# Reading an antibody interface on the STAS domain-containing protein from *Shewanella*

Today's target is the STAS domain-containing protein from *Shewanella*.

Target sequence: MTDQTIKLDSELTIRNIQPIFARLSELLTHDKLLHIDVSQLSRVDTAGAQLLYLFSQTCNARSLKVEWQGGQPELRSNLKSLGIVIPELQSDTQEKML

Starting antibody, heavy and light variable domains, each numbered sequentially from its first residue: VH: QVQLQESGPGLVAPSQSLSITCTVSGFSLTKYNVNWVRQPPGKGLEWLGMISSYGYTTYNSALKSRLSISKDNSKSQVFLKMNSLHTDDTARYYCARRLYRYLKYWGQGTTLTVSS VL: DIVLTQSPASLSASVGETVTITCRASGNVYVYLAWYQQKQGKSPQLLVYYTDDLMDGVPSRFSGSGSGTQYSLKINSLQPDDFGSYYCQHRRGGIITFGGGTKLEIK

Structure prediction before any mutation:
């Protein structure tokens, strides 16, 4: 199994969204297991939440293999308050890499 | 080398309570979730619930009212407690650790018989 | 929550035969379906994940396939070691669901 990883910092907002959008878009071109590490991510605005949602939906539509790491309660609450649900984040934070 | 090992009472009377211990090694309970699964004799696998690395629990909705999962991180132990036992609770009980969405590491299981 | 329905519930076959076991999901599970093998008296072992990826050490005569709500596990050229029970599995929202199982017995 070949992996590709992106690790997000503490914020995903309109201020920093462009390079993250570009990186996530590049991941969509690979036929690999995608790791999205949001373990340090705590603050999102509407733009950030919509990007994560769109990415998740696109991955499902294309049958891409995606594993989310993290999803602290604060992140999940913040997404919910913005009206965004990403089912993969609802469960837990917990697969630690090697 | 990830290892999980279950231990329990073996035989319990109906209406009593069960406590099964999962002792883990090769990983930290502060970093990984642990799941419980049971299998009645000759029947299929039934997921019971899990406890997360942060201590949150999720349970099988059909059994939720009778189940409690807890852990002691410092002792590397996870505990499954089930109240109001029935003979239908007779099964082999496993603890397991996930790799991604899948249960890769399983204990050998411990058999519980509920009989008068 | 997703319900997984396996068929057949039991199957008899001879060494050398090819068999197919199916798993039907009550909703779209995308690529996220796994298969487990359980030999008599042993713990289950993860066999296939992400629909068609084999665990290390699993012979290539095993193959998984499917999408949406319809999934299959195919075993070519059955060997004596392949007899036992097989379960499909899905995880969503922290909930793990198993199929009812398929018992593969020697004819």
């Amino acid at each position: 199994m070949t992996d590709q990883t992106i690790k997000l910092d503490s914020e995903l907002t309109i201020r920093n969204i462009q390079p993250i959008f570009a990186r996530l878009s590049e991941l969509l071109t690979h036929d690999k297991l995608l790791h999205i590490d949001v373990s340090q991510l705590s603050r999102v605005d509407t733009a950030g939440a919509q990007l994560l949602y769109l990415f998740s939906q696109t991955c499902n539509a294309r049958s891409l293999k995606v594993e989310w790491q993290g999803g602290q309660p604060e992140l999940r609450s913040n997404l919910k308050s913005l009206g965004i649900v990403i089912p993969e984040l609802q469960s837990d934070t917990q697969e630690k890499m090697l | 080398q990830v290892q999980l090992q279950e231990s329990g009472p073996g035989l319990v009377a109906p209406s009593q309570s069960l406590s099964i211990t999962c002792t883990v090694s090769g990983f930290s309970l502060t970093k990984y979730n642990v799941n419980w699964v049971r299998q009645p004799p000759g029947k299929g696998l039934e997921w019971l619930g899990m406890i997360s690395s942060y201590g949150y629990t999720t349970y099988n909705s059909a059994l939720k009212s009778r189940l409690s999962i807890s852990k002691d991180n410092s002792k590397s132990q996870v505990f499954l407690k089930m109240n109001s036992l029935h003979t239908d609770d007779t099964a082999r009980y496993y603890c397991a650790r996930r790799l991604y969405r899948y249960l890769k590491y399983w204990g050998q299981g411990t058999t519980l018989t509920v009989s008068s | 929550d997703i319900v997984l329905t396996q068929s057949p519930a039991s199957l008899s076959a001879s060494v050398g035969e090819t068999v197919t076991i199916t798993c039907r999901a009550s909703g779209n599970v995308y690529v996220y379906l796994a298969w487990y093998q359980q030999k008599q008296g042993k713990s289950p072992q993860l066999l296939v994940y992400y629909t068609d990826d084999l665990m290390d050490g699993v012979p290539s005569r095993f193959s998984g396939s499917g999408s949406g709500t319809q999934y299959s596990l195919k075993i070519n050229s059955l060997q004596p070691d392949d007899f036992g029970s097989y379960y499909c599995q899905h995880r969503r929202g922290g909930i793990i669901t198993f199929g009812g199982g398929t018992k593969l017995e020697i004819k």

Every structure and every verdict on binding that follows is computed; nothing here has been measured at the bench.

## CDR-H2 and the target's C-terminal stretch

Our first mutant is heavy-chain S53N + light-chain R91N. It scores level with the baseline, so the starting antibody stays. Heavy-chain 53, in CDR-H2, lightly touches target T93 and Q94 as serine, and only T93 as asparagine. Light-chain R91, in CDR-L3, hydrogen-bonds to target S91; the shorter N91 finds no lasting partner. The lost bond carries no visible predicted cost, though the paired replacement could be hiding one.

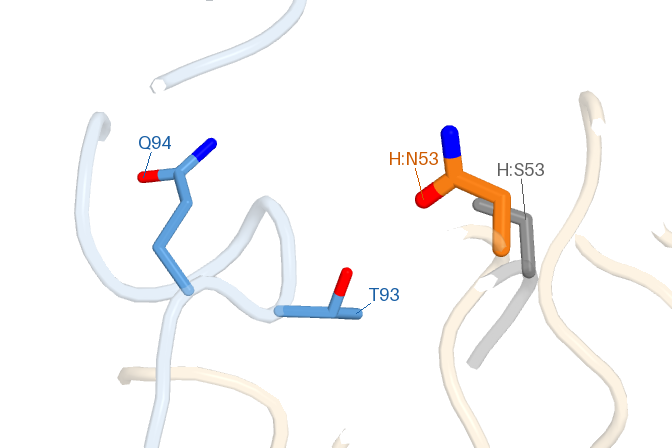
Heavy-chain S53N in close-up, with target T93 and Q94. In every panel, a dashed line is a polar contact in that particular model; only those that persist from model to model count as bonds in the text.

Next comes heavy-chain Y54F + R98W. This mutant scores below the baseline, which is kept. In the baseline, Y54 in CDR-H2 brushes target Q94, and R98 in CDR-H3 grazes target E95. The mutant's pose is too uncertain to read new contacts from. Perhaps swapping a positive charge for a neutral ring near an acidic residue is part of the problem, but the two replacements can't be separated.

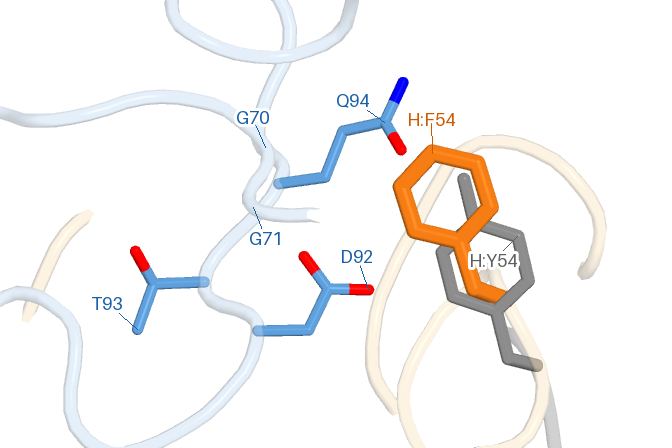
Heavy-chain Y54F in close-up, with target G71, D92, T93 and Q94 among the residues drawn.

## The strand face: L33, K65 and E67

Now four replacements at once: heavy-chain Y32F + S53D, with light-chain Y50D + D53E. The mutant scores far below the baseline and is dropped. Heavy-chain Y32, in CDR-H1, had a side-chain hydrogen bond to the backbone of target K96, while S53 made only slight contact. In CDR-L2, light-chain Y50 lies against target M1, L33, K65 and E67 and hydrogen-bonds to E67, and D53 forms a salt bridge with K65. The model offers no trustworthy new pose. One plausible contributor is Y50D, which trades a broad ring for a small negative charge beside E67.

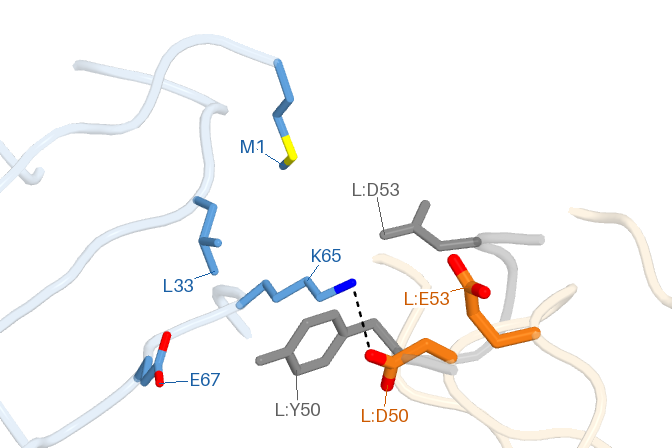
Light-chain Y50D and D53E in close-up, with target M1, L33, K65 and E67.

We stay near the strands with heavy-chain N33P + Y100W and light-chain Y30Q + G93R. This mutant, too, is predicted to be very harmful, and the baseline stands. Y100, in CDR-H3, is a centerpiece: it rests against target L33, H35, E67, E95 and M97, and its backbone hydrogen-bonds to E95. Light-chain Y30 in CDR-L1 covers N60, while heavy-chain N33 and light-chain G93 only skim D92 and P87. Tryptophan may be too bulky for the Y100 site, but with four changes and no reliable pose, that is a guess.

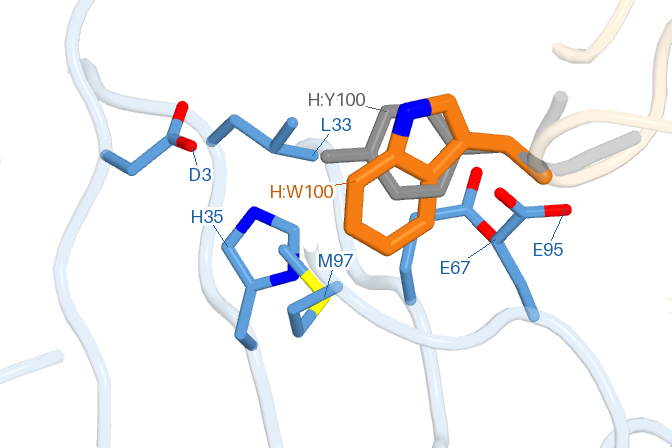
Heavy-chain Y100W laid onto the earlier design's pose, with target L33, H35, E67, E95 and M97 among the residues drawn.

## CDR-L3 and the loop around D92

Heavy-chain S53N returns, this time with light-chain R91K. The pair scores above the baseline and becomes the new one. N53 now lightly touches target T93, Q94 and E95. Light-chain K91 gives up the arginine's hydrogen bond to target S91 and forms a salt bridge with D92, while heavy-chain M50 settles against D92 as well. Compare our first mutant, which differs only in having asparagine at light-chain 91: lysine is predicted to do better there, plausibly because its positive charge suits D92. What S53N contributes by itself remains untested.

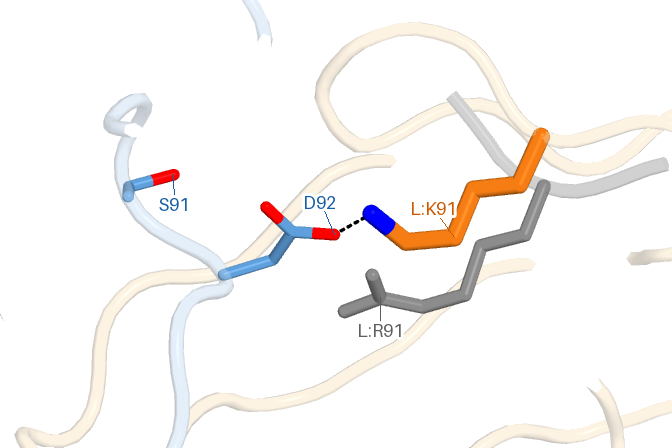
Light-chain R91K in close-up, with target S91 and D92.

A single replacement follows, light-chain G94K, also in CDR-L3. It is predicted to be helpful, and we carry it forward. Yet K94 itself has no lasting contact; the glycine merely grazed target D92. What changes is the pose. Heavy-chain K31 and target T93 now share a backbone-to-backbone hydrogen bond, Y32 leans on T93, and the backbone of N33 bonds to D92. In exchange, M50 leaves D92 and light-chain Y32 loses its bonds to the backbones of L64 and V66. The contacts show a rearrangement, but not why lysine favors it.

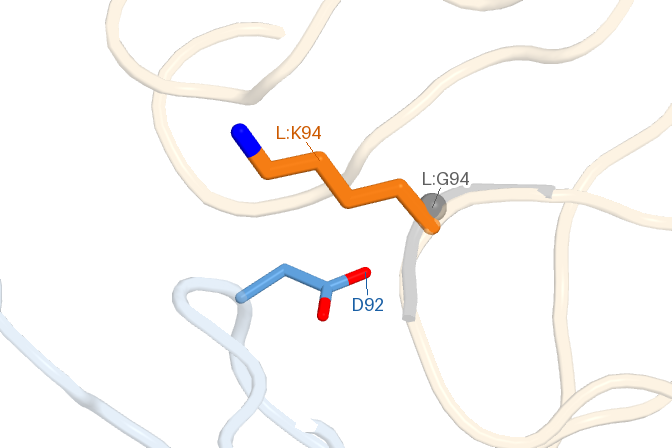
Light-chain G94K in close-up, with target D92.

Position 94 changes again in heavy-chain Y32F + Y56S + K104L with light-chain K94Y. Together they score above the baseline, and all four are kept. Light-chain Y94 hydrogen-bonds to target R76 and S91, including the backbone of S91, and lies against R76 and Q90. Heavy-chain F32 covers T93 and E95 without its hydroxyl. S56 gives up the tyrosine's contact with P73, and L104 loses a faint touch on E95. Elsewhere, heavy-chain N33 gains a side-chain bond to D92, while R98, R101 and Y105 each lose a hydrogen bond. Tyrosine's ring and hydroxyl plausibly give position 94 more to work with than lysine did, but the gain belongs to the group.

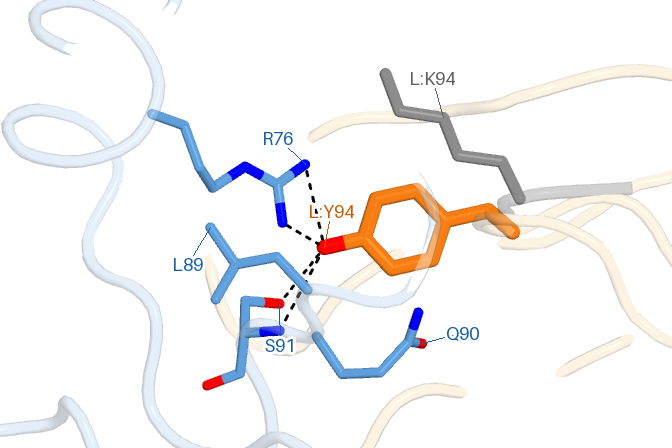
Light-chain K94Y in close-up, with target R76, L89, Q90 and S91.

## Back to the strands: light-chain Y50 and heavy-chain R101

Light-chain Y50F removes just one hydroxyl. The mutant scores below the baseline, so Y50 stays. The phenylalanine still lies against target L33, K65 and E67, but contact with M1 and the hydrogen bond to E67 are gone. A new salt bridge between light-chain D52 and K65 doesn't make up the difference. Since this is the only replacement, the lost polar contact is a reasonable explanation for the predicted drop.

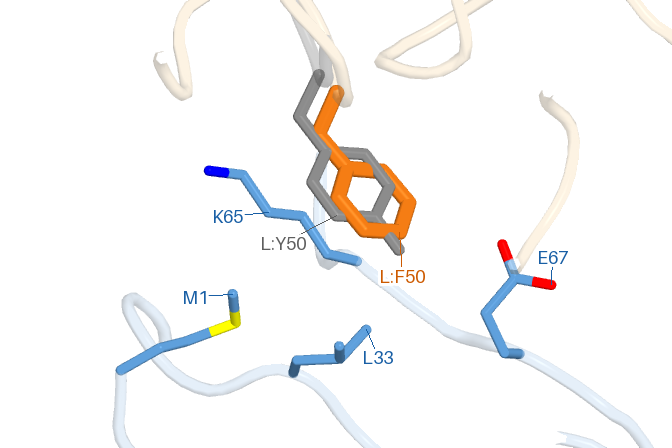
Light-chain Y50F in close-up, with target M1, L33, K65 and E67.

Consider heavy-chain R101V + light-chain G93I. This one scores far below the baseline and goes no further. In CDR-H3, R101 forms salt bridges with target E67 and E88, and its side chain hydrogen-bonds to the backbone of V66. In CDR-L3, the backbone of G93 bonds to P87 and Q90. No dependable pose emerges for the mutant. Valine cannot replace arginine's charge between two glutamates, which may matter, though isoleucine's bulk at 93 could matter as well.

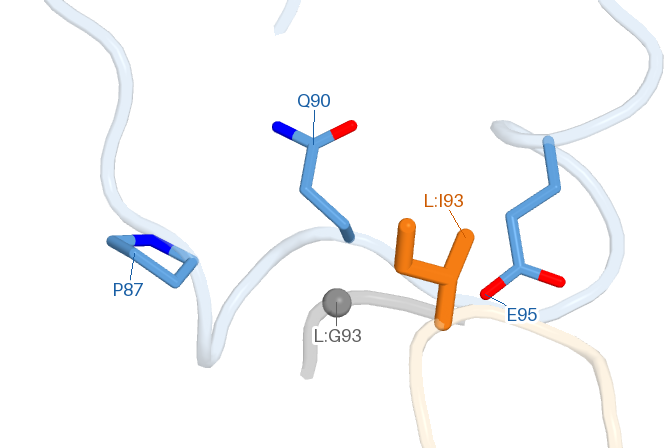
Light-chain G93I in close-up, with target P87, Q90 and E95.

R101 is tested again in heavy-chain S52H + R101N with light-chain Y32E + K91R. The result is predicted to be severely harmful, and the baseline holds. Light-chain Y32, in CDR-L1, has regained its side-chain bonds to the backbones of target L64 and V66; K91 now hydrogen-bonds to Q90, and heavy-chain S52 brushes S91. The new pose can't be trusted. R101N again removes a positive charge facing E67 and E88, a likely contributor that this crowded mutant cannot isolate.

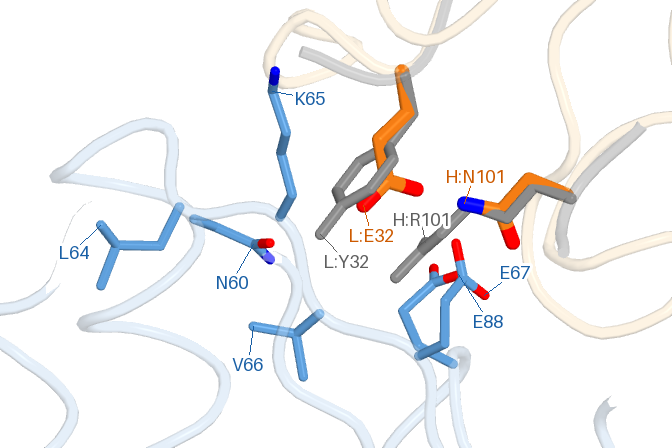
Light-chain Y32E and heavy-chain R101N laid onto the earlier design's pose, with target L64, K65, V66, E67 and E88 among the residues drawn.

Four more arrive together: heavy-chain N33W + Y105W and light-chain Y32L + Y49S. They score far below the baseline, and none is kept. Heavy-chain N33, in CDR-H1, touches D92 and bonds to it through both backbone and side chain. Light-chain Y32 holds the L64 and V66 backbones, framework Y49 covers M97, and heavy-chain Y105 only grazes E95. Leucine cannot make the hydrogen bonds of tyrosine's hydroxyl, which may hurt, but the uncertain pose leaves the blame shared.

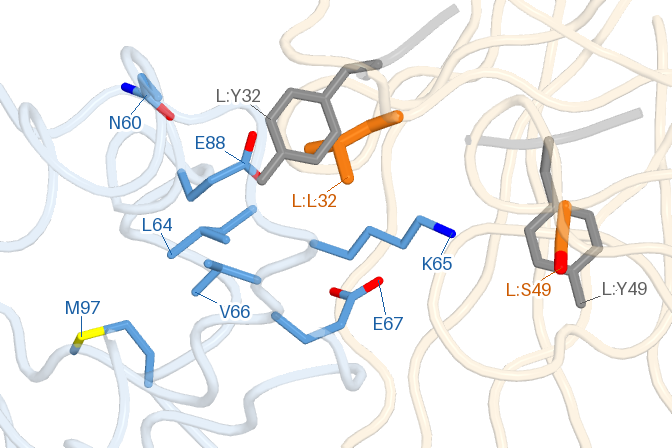
Light-chain Y32L and Y49S in close-up, with target L64, V66 and M97 among the residues drawn.

## Heavy-chain N33, R98 and the D92 to L98 stretch

Heavy-chain N33G + light-chain V31T is a smaller pair. Still, it scores far below the baseline, which remains in place. Glycine takes away the N33 side chain that bonds to D92, and light-chain V31 had been lying against K65. The mutant's placement is unreliable. Losing the polar side chain at 33 is one plausible cause; the valine change cannot be excluded.

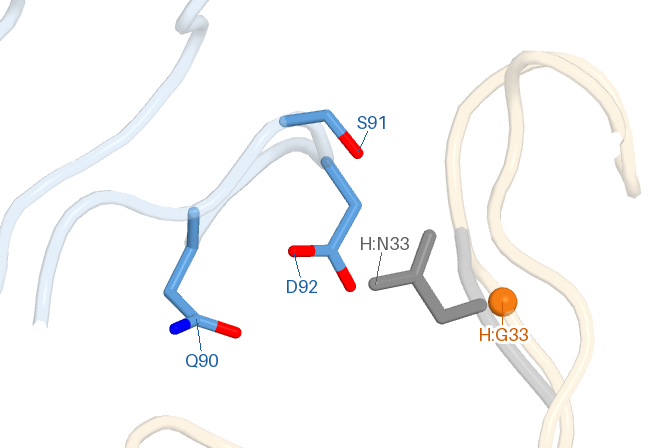
Heavy-chain N33G laid onto the earlier design's pose, with target Q90, S91 and D92.

Heavy-chain N33K asks about that position alone. The answer is stark: predicted to be very harmful, so N33 stays. The lysine does find partners, lying against target D92 and E95 and forming a salt bridge with E95. But the pose shifts, and K31 loses its backbone bonds to T93 while F32 leaves T93 altogether. Light-chain Y94 also moves onto S91 and D92. The longer, charged side chain probably doesn't fit the existing arrangement, and one new salt bridge doesn't rescue it.

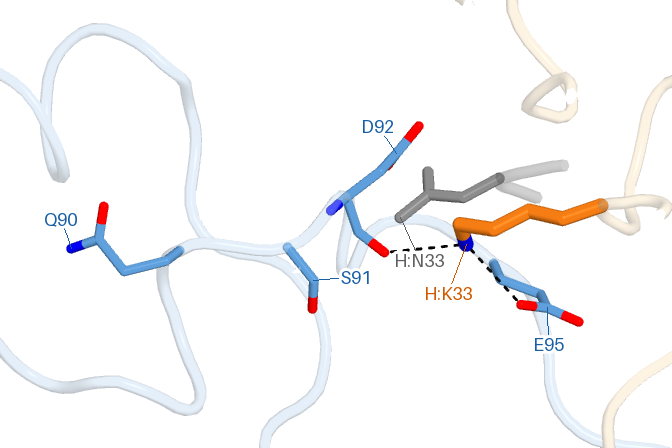
Heavy-chain N33K in close-up, with target Q90, S91, D92 and E95.

Over in CDR-L2, we try light-chain D56S. It is predicted to be harmless, scoring about level with the baseline, and isn't carried forward. D56 only skims target L98, and S56 has no lasting contact. With so little at stake, little changes.

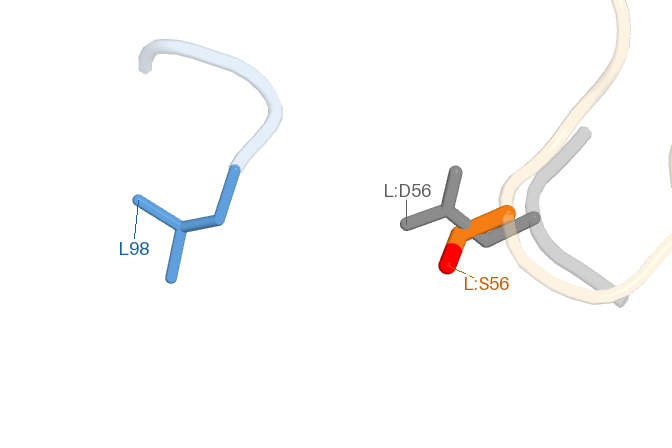
Light-chain D56S in close-up, with target L98.

Heavy-chain R98N returns us to CDR-H3. The mutant scores below the baseline, and the arginine is retained. R98 now forms a salt bridge with target D92 and lies against Q90; N98 merely brushes D92. N33 loses its hydrogen bonds to D92 too, while Y100 trades a backbone bond to Q94 for a side-chain bond to the backbone of E95. Loss of the positive charge facing D92 fits the predicted decline.

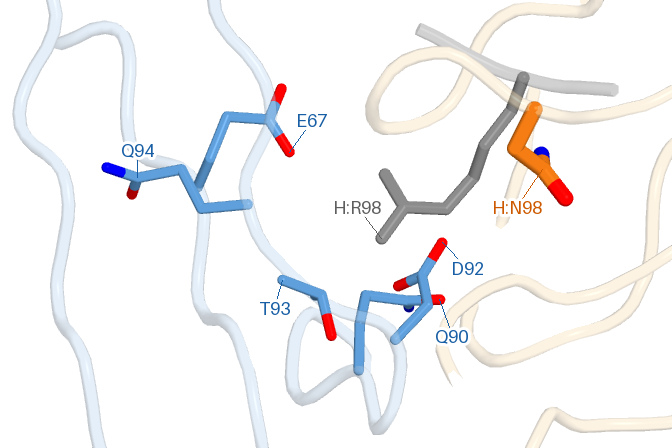
Heavy-chain R98N in close-up, with target Q90, D92, T93 and Q94 among the residues drawn.

Two tyrosines come next, heavy-chain N53Y + L99Y. This mutant scores far below the baseline and is set aside. N53 had grown into a real contact, its side chain bonding to S91, including that residue's backbone, and resting against S91 and D92. Y53 reaches Q94 instead. In CDR-H3, L99 covers E95 and M97, whereas Y99 moves to L98. The pose shifts, and K31 and F32 lose T93. Extra bulk may be forcing the shift, but either tyrosine could be responsible.

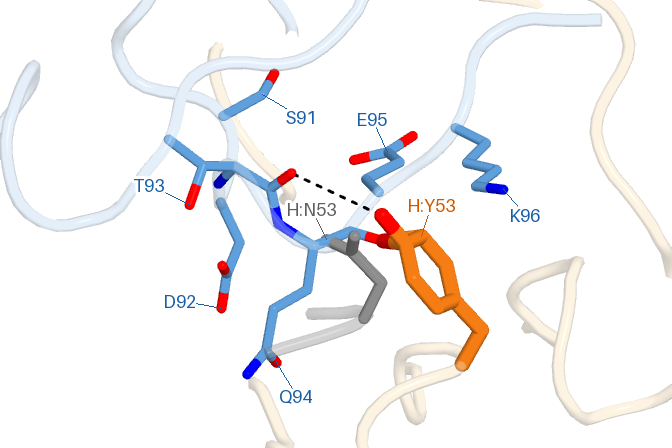
Heavy-chain N53Y in close-up, with target S91, D92, Q94 and E95 among the residues drawn.

## Light-chain K91, then heavy-chain K31 with light-chain Y50

Light-chain K91D reverses a charge in CDR-L3. It scores below the baseline, and the lysine remains. K91 hydrogen-bonds to target Q90; D91 barely reaches it. Heavy-chain N33 loses its bonds to D92, and Y100 leaves K96, despite a new bond from R98 to Q90. A negative charge is plausibly unwelcome this close to D92.

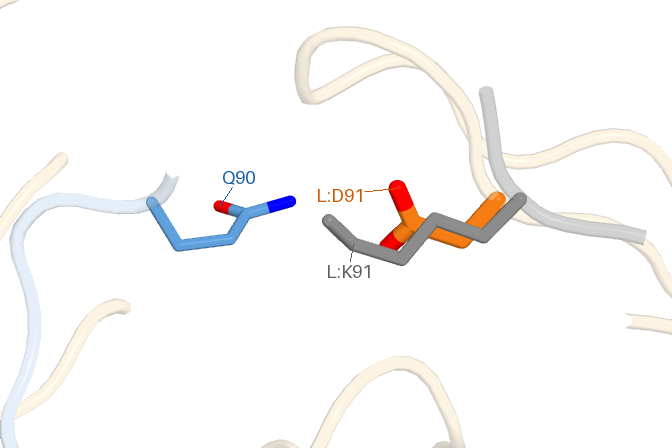
Light-chain K91D in close-up, with target Q90.

Finally, heavy-chain K31T + light-chain Y50H. Together they are predicted to be very harmful, and the baseline stands. H50 keeps its bond to E67 and its contact with L33, K65 and E67, missing only M1. T31 loses both backbone bonds to T93 and just touches Q94 and E95. Heavy-chain N33 and N53 also let go of D92. The contact losses are clearer on the heavy-chain side, but the pair was never split.

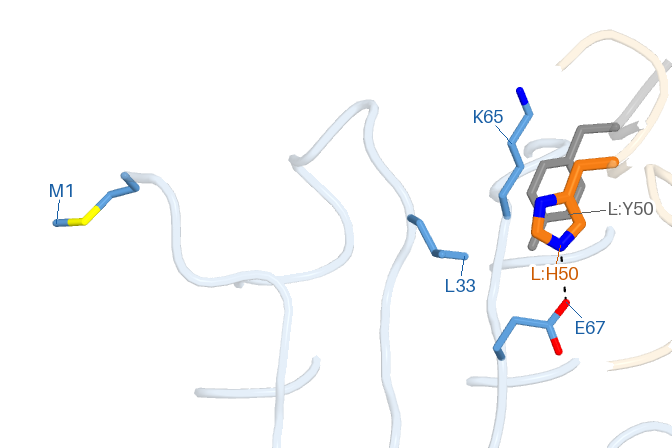
Light-chain Y50H in close-up, with target M1, L33, K65 and E67.

The overall best is therefore the mutant carrying heavy-chain Y32F, S53N, Y56S and K104L with light-chain R91K and G94Y. It scores far above the starting antibody, with a confidently predicted interface.

Final design: VH: QVQLQESGPGLVAPSQSLSITCTVSGFSLTKFNVNWVRQPPGKGLEWLGMISNYGSTTYNSALKSRLSISKDNSKSQVFLKMNSLHTDDTARYYCARRLYRYLLYWGQGTTLTVSS VL: DIVLTQSPASLSASVGETVTITCRASGNVYVYLAWYQQKQGKSPQLLVYYTDDLMDGVPSRFSGSGSGTQYSLKINSLQPDDFGSYYCQHKRGYIITFGGGTKLEIK

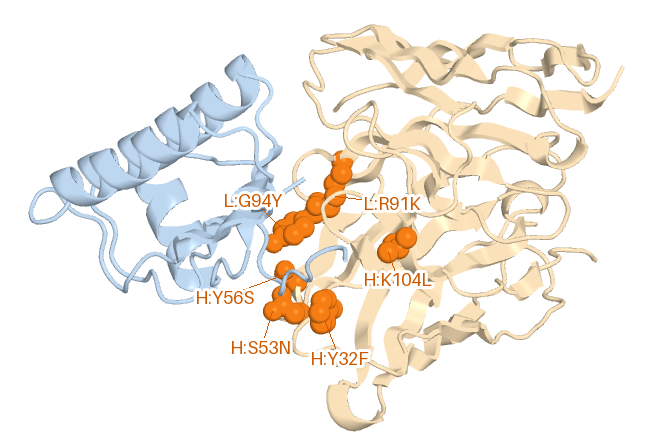
The whole final complex, target in pale blue and binder in pale orange, with the side chains that differ from the start as orange spheres.

## What this target wants from a binder

The predictions favor two anchored regions. On the strand face, light-chain 50 wants an aromatic ring with a polar group: tyrosine rests on L33 and K65 and bonds to E67, and losing its hydroxyl alone is costly. Heavy-chain Y100 fills the neighboring surface, though its one replacement was tested in company. Arginine at heavy-chain 101 suits E67 and E88; valine and asparagine both fail there, again alongside other changes.

Around D92, heavy-chain 33 wants a compact, polar asparagine. Lysine fails by itself, and glycine, proline and tryptophan fail in combinations. Heavy-chain 98 favors arginine over asparagine, and light-chain 91 favors lysine over asparagine or aspartate. At light-chain 94, lysine improves on glycine, and tyrosine then joins a successful group. Asparagine at heavy-chain 53 sits well in the final design, while tyrosine there fails alongside a second change.

So the predictions favor keeping positive charge opposite the target's acidic residues, and keeping negative charge away from light-chain 91. They warn against bulk or charge at heavy-chain 33. And they suggest judging a new contact by what the rest of the interface gives up for it: N33K gains a salt bridge and still falls far behind.